The target was an ImmA/IrrE family metallo-endopeptidase from Kocuria rhizophila.

Target sequence: MHEPFDPWQWAADHGTPIRQARLEHARGYTDGHTIWLDDAHTAAEARCTLTHEIVHLCNGHRTHQPPKEEWRVRAATARLLIPDVTWIRDWPGTVWELADELDVTPEVIRDRVRVWERTRT

Starting binder sequence: MSKIEKKVIKKVLEILKERYDKDMKLEDLKIEVERDEEEDDFYIAYVRDKNGNLIVILVDKEEVEEQ

A model of the two together, with the target as the first chain:
């Protein structure tokens, strides 16, 4: 994996419907067919949430998953959005600056750091 | 390619046939398995077809290491 994942293009390519609406208890969800995104979000938040829901879709998840499976989805999301570990390893600035640079949320940065720290070298 | 990667790829193909298209063939796919042998209990497989369409499959380590 060498290019950052484009979840909007993925959804278009797969014919996956995306709906935007006010979601009271989630940033996004999927029923295994359609992805809903909360409409109060930044572009980076939408990109990260959409990627997260796509990983759920790819794995046949139709409802909430247990915490262990949610971590697996978050780890895959972080790797998809930040495939080049040198951004994590070599960044001299803040998490917020890096999130802006990579068009992701700080949470995805933190997840990518966790993935890198758990990887054998 | 390692023995464990081959097992993961075999399992991924089984999952793809069951979930997506029973006529899928390995020769039509490019499957990349994350090579990190970390403490995590799963593998991540990136599956691309001839058109570059991506499917991301999570594989439980127990499902491929039990044999």
């Amino acid at each position: 994996m060498h290019e950052p994942f484009d979840p909007w293009q993925w959804a278009a390519d797969h014919g996956t419907p995306i709906r935007q609406a006010r979601l009271e208890h989630a940033r996004g969800y999927t029923d295994g067919h359609t992805i809903w995104l909360d409409d109060a979000h930044t572009a980076a938040e939408a990109r990260c949430t959409l990627t997260h829901e796509i990983v759920h879709l790819c794995n046949g998840h139709r409802t909430h998953q247990p915490p262990k499976e949610e971590w697996r989805v978050r780890a895959a999301t972080a790797r998809l959005l930040i495939p080049d570990v040198t951004w994590i390893r070599d960044w001299p600035g803040t998490v917020w600056e890096l999130a802006d640079e990579l068009d992701v949320t700080p949470e995805v940065i933190r997840d990518r750091v966790r993935v890198w720290e758990r990887t054998r070298t | 390619m390692s023995k464990i990667e081959k097992k993961v790829i075999k399992k991924v193909l089984e999952i793809l046939k069951e979930r997506y298209d029973k006529d899928m063939k390995l020769e039509d796919l490019k499957i990349e398995v994350e090579r990190d042998e970390e403490e995590d209990d799963f593998y991540i497989a990136y599956v691309r077809d001839k058109n570059g369409n991506l499917i991301v499959i999570l594989v439980d380590k127990e499902e491929v290491e039990e044999q």

All structures here were computed, and every effect on binding is a prediction drawn from them, not a measurement.

## Step 1: Strand positions

The binder received three swaps: Phe42 to Trp, Tyr46 to Leu and Leu58 to Tyr. Phe42 had rested against target Arg72, Tyr46 against target Met1 and Leu80, and Leu58 against target Asn59, Arg72 and Val73. The short version was likely far worse binding. No reliable complex emerged, so the cause remained unclear.

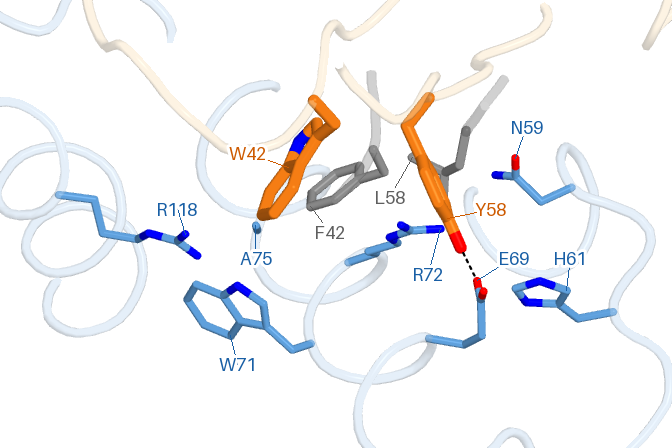
Leu58 to Tyr and Phe42 to Trp near target Asn59 and Arg72, with old side chains gray, new ones orange and target residues blue. These views use one predicted model apiece and draw its polar contacts as dashes; a bond that most other predictions lack is treated as absent in the text.

## Step 2: Helix, loop and strand

The swaps were Tyr20 to Leu, Glu38 to Asp and Ile57 to Glu. Tyr20 had hydrogen-bonded to the target's Cys58 backbone, Glu38 had touched target Thr119, and Ile57 had made little contact. Together they likely made the binder much looser than the working design, still the starting sequence. The placement was uncertain, although leucine cannot supply tyrosine's side-chain hydrogen bond.

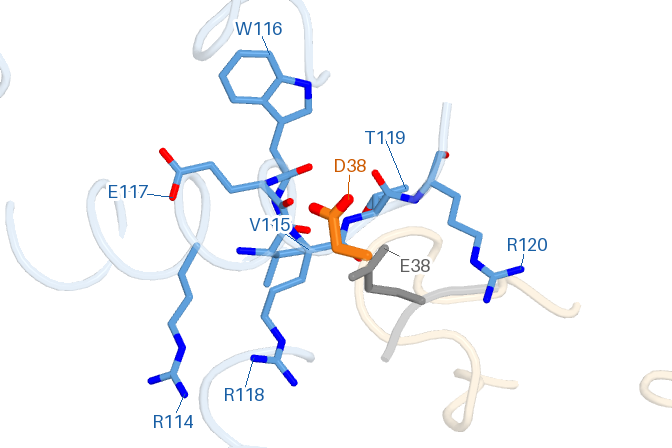
Glu38 to Asp near target Thr119, with the variant overlaid on the earlier pose.

## Step 3: Positions 39 and 46

Glu39 to Asp shortened a loop residue grazing target Arg118, while Tyr46 to Phe removed a hydroxyl near target Met1 and Leu80. When both were introduced, predicted binding declined sharply. Asp39 gained a backbone hydrogen bond with Arg118, and Phe46 kept Leu80 but lost Met1. These modest shifts did not explain so large a drop.

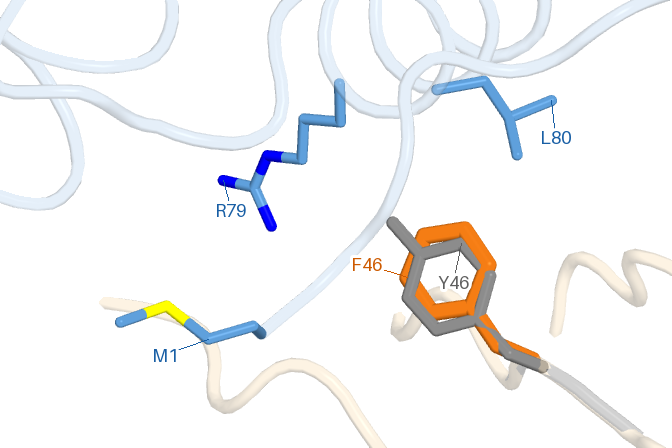
Tyr46 to Phe beside target Met1, Arg79 and Leu80.

## Step 4: Positions 38 and 60

Glu38 to Val and Asp60 to Tyr replaced acids that had, respectively, touched target Thr119 and formed a salt bridge with target Arg72. Judged against the working design, the variant's predicted hold was much looser. Val38 met target Arg118, while Tyr60 packed and hydrogen-bonded with target Glu69 and Arg72. These contacts may not have repaid the lost charge pairing.

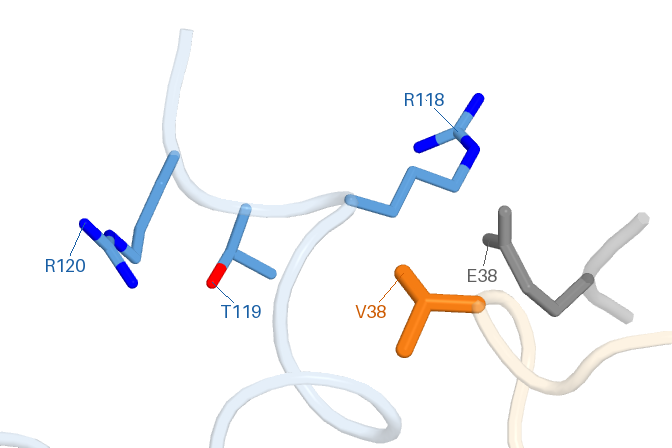
Glu38 to Val near target Arg118 and Thr119.

## Step 5: Positions 34 and 41

Glu34 to Asp and Asp41 to Tyr altered loop acids, the first paired with target Arg79 and the second with target Lys68 and Arg72. The upshot was likely far worse binding. Asp34 kept its salt bridge but lost packing, while Tyr41 scarcely reached the target. Removing the charge at 41 was the more plausible cause.

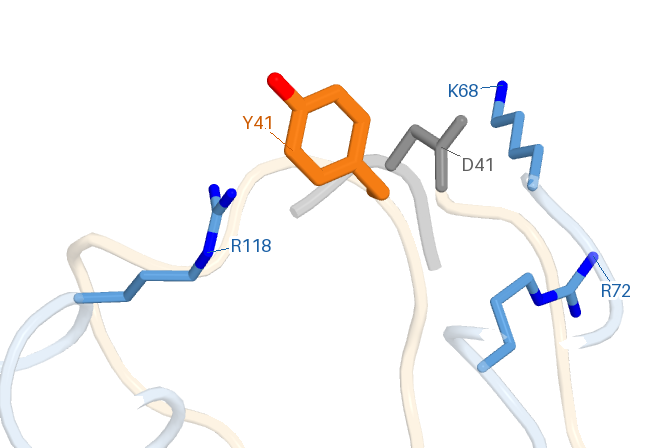
Asp41 to Tyr near target Lys68, Arg72 and Arg118.

## Step 6: Positions 19 and 40

The swaps were Arg19 to Asn and Asp40 to Ser. Helical Arg19 had contacted target Cys58 and Asn59, and Asp40 had paired with target Arg118. The pair likely made a looser binder. Asn19 only brushed the surface, and Ser40 hydrogen-bonded to target Arg79. Lost salt bridges, including binder Asp41's to target Lys68, may have outweighed new strand packing.

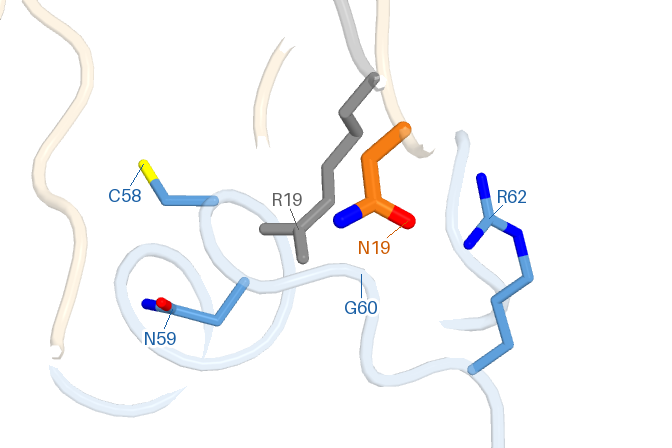
Arg19 to Asn beside target Cys58, Asn59 and Gly60.

## Step 7: Positions 36 and 40

Asp36 to Glu and Asp40 to Glu lengthened loop acids, the first contacting target Arg79 and Thr119, the second target Arg118. With these introduced, predicted binding improved, and the variant became the working design. Glu36 lost steady contact, but Glu40 kept its salt bridge while packing and hydrogen-bonding with target Trp71. Extra reach with unchanged charge may have helped, though neither swap was tested alone.

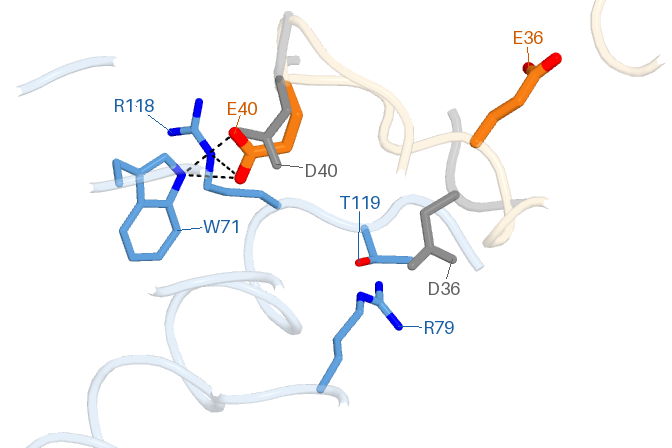
Asp40 to Glu and Asp36 to Glu near target Trp71, Arg79 and Arg118.

## Step 8: Positions 46, 56 and 58

Tyr46 to Phe, Val56 to Ala and Leu58 to Phe came together. Tyr46 and Val56 had packed against target Leu80, and the backbones of Val56 and Leu58 had hydrogen-bonded to target Asn59. Against the new working design, the predicted hold was far looser. Without a dependable model of the complex, no swap could be singled out.

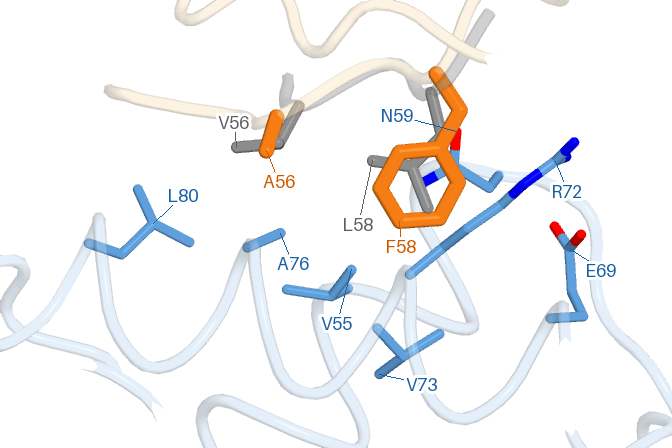
Leu58 to Phe and Val56 to Ala near target Asn59, Val73 and Leu80.

## Step 9: Positions 24, 34 and 58

The swaps were Met24 to Gln, Glu34 to Phe and Leu58 to Tyr. Met24 had no steady partner, Glu34 had paired with target Arg79, and Leu58 had nestled against target Val73. In short, binding was likely much worse. The pose was unreliable, leaving lost charge and crowding as conjectures.

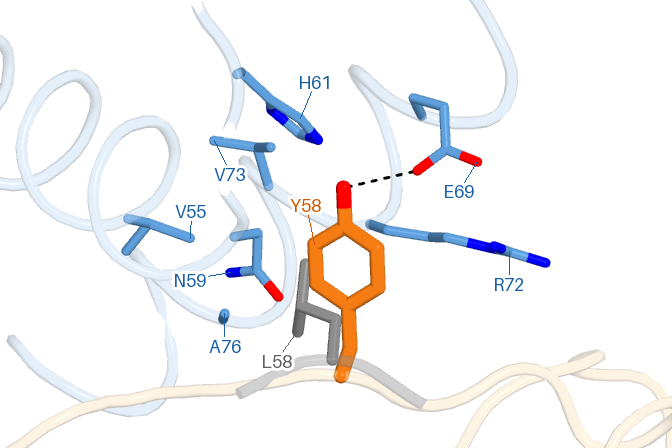
Leu58 to Tyr among target Asn59, Arg72 and Val73.

## Step 10: Positions 40, 46 and 58

Glu40 to Lys reversed the charge beside target Trp71 and Arg118. It accompanied Tyr46 to Phe, against target Leu80, and Leu58 to Phe, against target Val73. These likely made a far looser binder. Phe58 added contacts with target Val55 and Ala76, but Lys40 hardly touched Arg118, and binder Asp41 lost target Arg72. Repulsion from the arginines plausibly contributed.

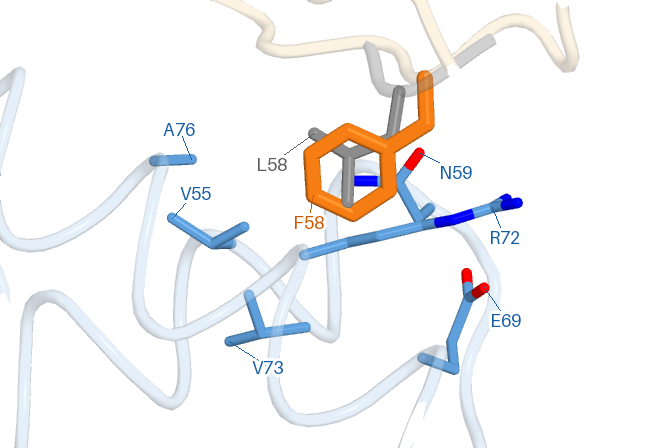
Leu58 to Phe near target Val55, Val73 and Ala76.

## Step 11: Positions 39, 40 and 55

The swaps were Glu39 to Leu, Glu40 to Arg and Ile55 to Ala. Both glutamates had engaged target Arg118, and Ile55 had covered target Cys58. On their introduction, predicted binding fell steeply. Leu39 met target Val115, Arg40 touched Arg118 without a salt bridge, and Ala55 nearly lost Cys58. Poorer charge matching and thinner packing were both possible causes.

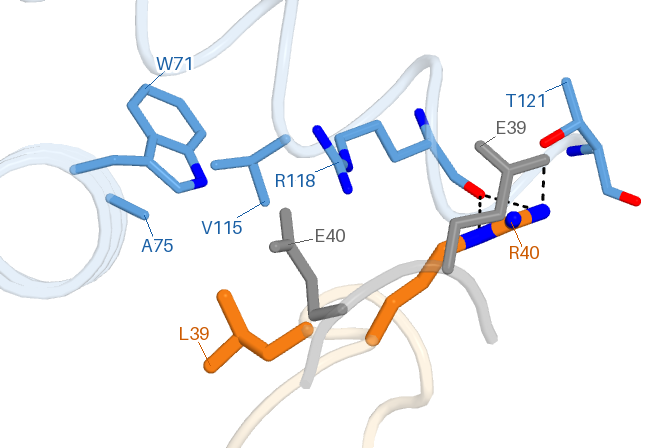
Glu40 to Arg and Glu39 to Leu near target Trp71, Val115 and Arg118.

## Step 12: Positions 39, 44 and 58

Glu39 to Trp, Ile44 to Leu and Leu58 to Ala changed residues lying against target Arg118, Ala76 and Val73, respectively. The variant's predicted hold was much looser than the working design's. No trustworthy pose resulted, though alanine would be expected to leave leucine's space partly empty.

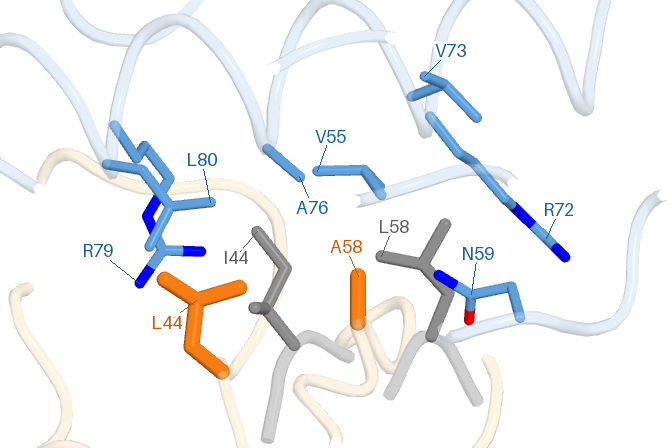
Leu58 to Ala and Ile44 to Leu near target Val73 and Ala76.

## Step 13: Positions 34 and 37

Glu34 to Asp and Glu37 to Phe altered loop residues that both formed salt bridges with target Arg79. The short version was likely no change. Asp34 kept its bridge, while Phe37 packed against target Ala75, Arg79 and Val115, perhaps offsetting the lost charge. The swaps were not kept.

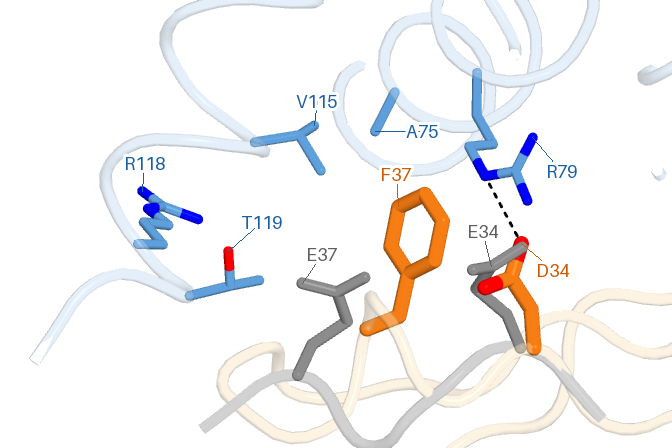
Glu37 to Phe and Glu34 to Asp near target Ala75, Arg79 and Val115.

## Step 14: Positions 44 and 53

Ile44 to His and Asn53 to His replaced residues touching target Ala76 and His14, respectively. They likely made the binder much looser. The complex could not be modelled reliably, but a polar ring may suit alanine's methyl group less well than isoleucine does.

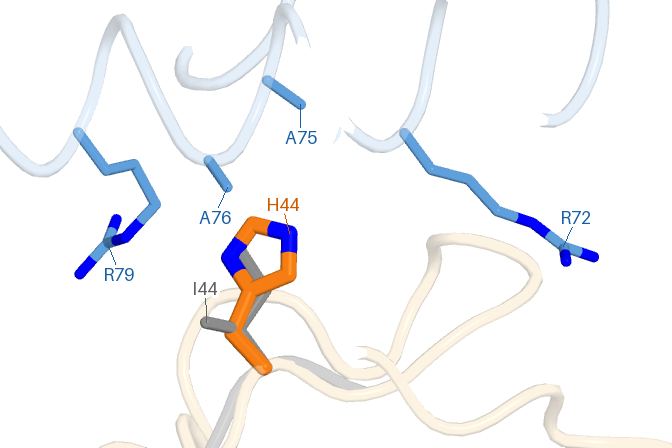
Ile44 to His beside target Ala76 and Arg79.

## Step 15: Positions 19, 40 and 57

The swaps were Arg19 to Leu, Glu40 to Asp and Ile57 to Tyr. Arg19 and Ile57 had only skimmed the target, whereas Glu40 had engaged its Trp71 and Arg118. With all three introduced, predicted binding declined. Asp40 retained Arg118 but not Trp71, and Leu19 and Tyr57 offered little contact. The pose also shifted, separating binder Tyr20 from target Cys58 and binder Glu34 from target Arg79, which may have added to the loss.

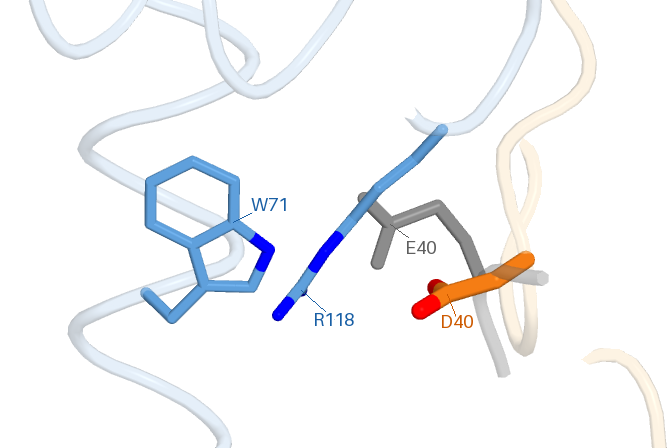
Glu40 to Asp beside target Trp71 and Arg118.

## Step 16: Positions 40 and 58

Glu40 to Met removed the charge facing target Arg118, and Leu58 to Val shortened the side chain reaching target Val73. The predicted hold was far looser. Met40 leaned on target Val115 instead, and Val58 kept its backbone hydrogen bond but missed Val73. Either loss could have mattered.

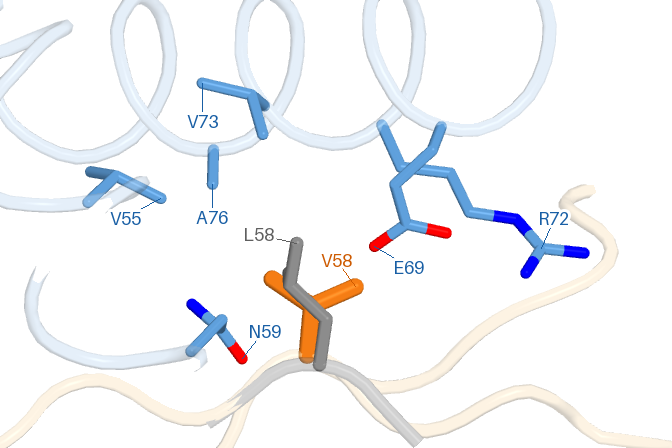
Leu58 to Val near target Asn59, Arg72 and Val73.

## Step 17: The first helix

The swaps were Lys11 to Gln, Glu18 to Lys and Arg19 to Leu. Only Arg19 had touched the target, lightly, at Gly60. The upshot was likely better binding, and this became the working design. Leu19 packed against target Asn59 and Gly60, while Gln11 and Lys18 made no steady contact. That packing may have helped, but it was absent in step 15, so leucine's value seemed to depend on context.

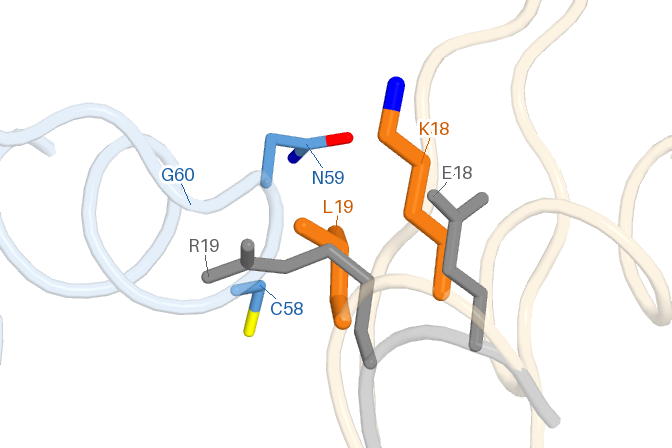
Arg19 to Leu and Glu18 to Lys, with target Cys58, Asn59 and Gly60.

## Step 18: Positions 37 and 55

Glu37 to Phe was paired with Ile55 to Tyr. Glu37 had contacted target Arg79, Val85, Arg112 and Thr119, and Ile55 target Cys58. The swaps likely made the binder neither tighter nor looser and were not kept. Phe37 settled against target Ala75, Arg79 and Val115, and Tyr55 against target His14. Binder Glu36 formed salt bridges with Arg79 and Arg112, possibly compensating for Glu37.

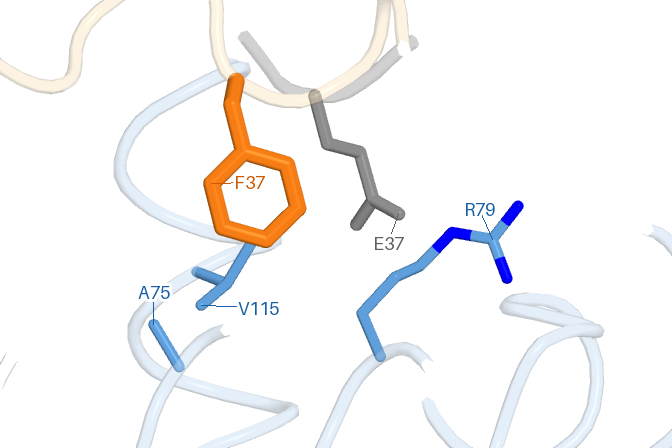
Glu37 to Phe near target Ala75, Arg79 and Val115, with the old binder overlaid on the new pose.

## What the predictions favored

The best design came from step 17, combining Lys11 to Gln, Glu18 to Lys, Arg19 to Leu, Asp36 to Glu and Asp40 to Glu. It was confidently modelled and predicted to bind far better than the start.

Final binder sequence: MSKIEKKVIKQVLEILKKLYDKDMKLEDLKIEVEREEEEEDFYIAYVRDKNGNLIVILVDKEEVEEQ

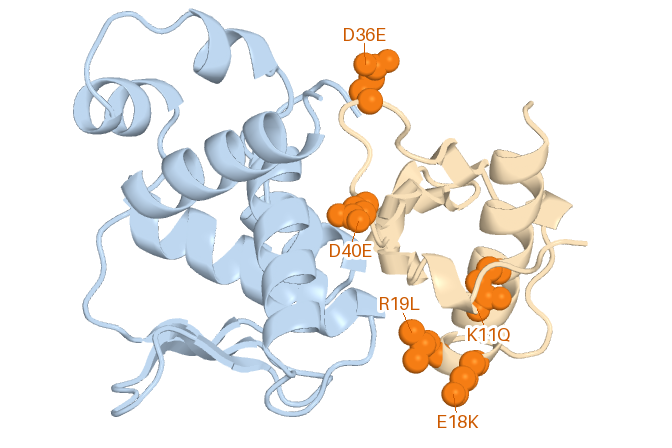
The final complex, with the target pale blue, the binder pale orange and the changed side chains as orange spheres.

The predictions favored nonpolar binder side chains along the strands: Phe42, Ile44, Tyr46, Leu54, Val56 and Leu58, with the last two also anchoring their backbones to target Asn59. Every variant changing 44, 46 or 58 had far worse predicted binding, although none isolated a swap. On the binder's helix, Tyr20 hydrogen-bonded to target Cys58, with Leu19 packing nearby.

The target's basic surface favored acids, notably binder Asp41 against Lys68 and Arg72, and binder Asp60 against Arg72. Glutamate appeared preferable at binder position 40, although it was not among the final model's main contacts, while 37 tolerated phenylalanine. The changes to avoid, by these predictions, were a positive charge at 40, loss of the acids at 41 or 60, and either enlarging or shrinking Leu58.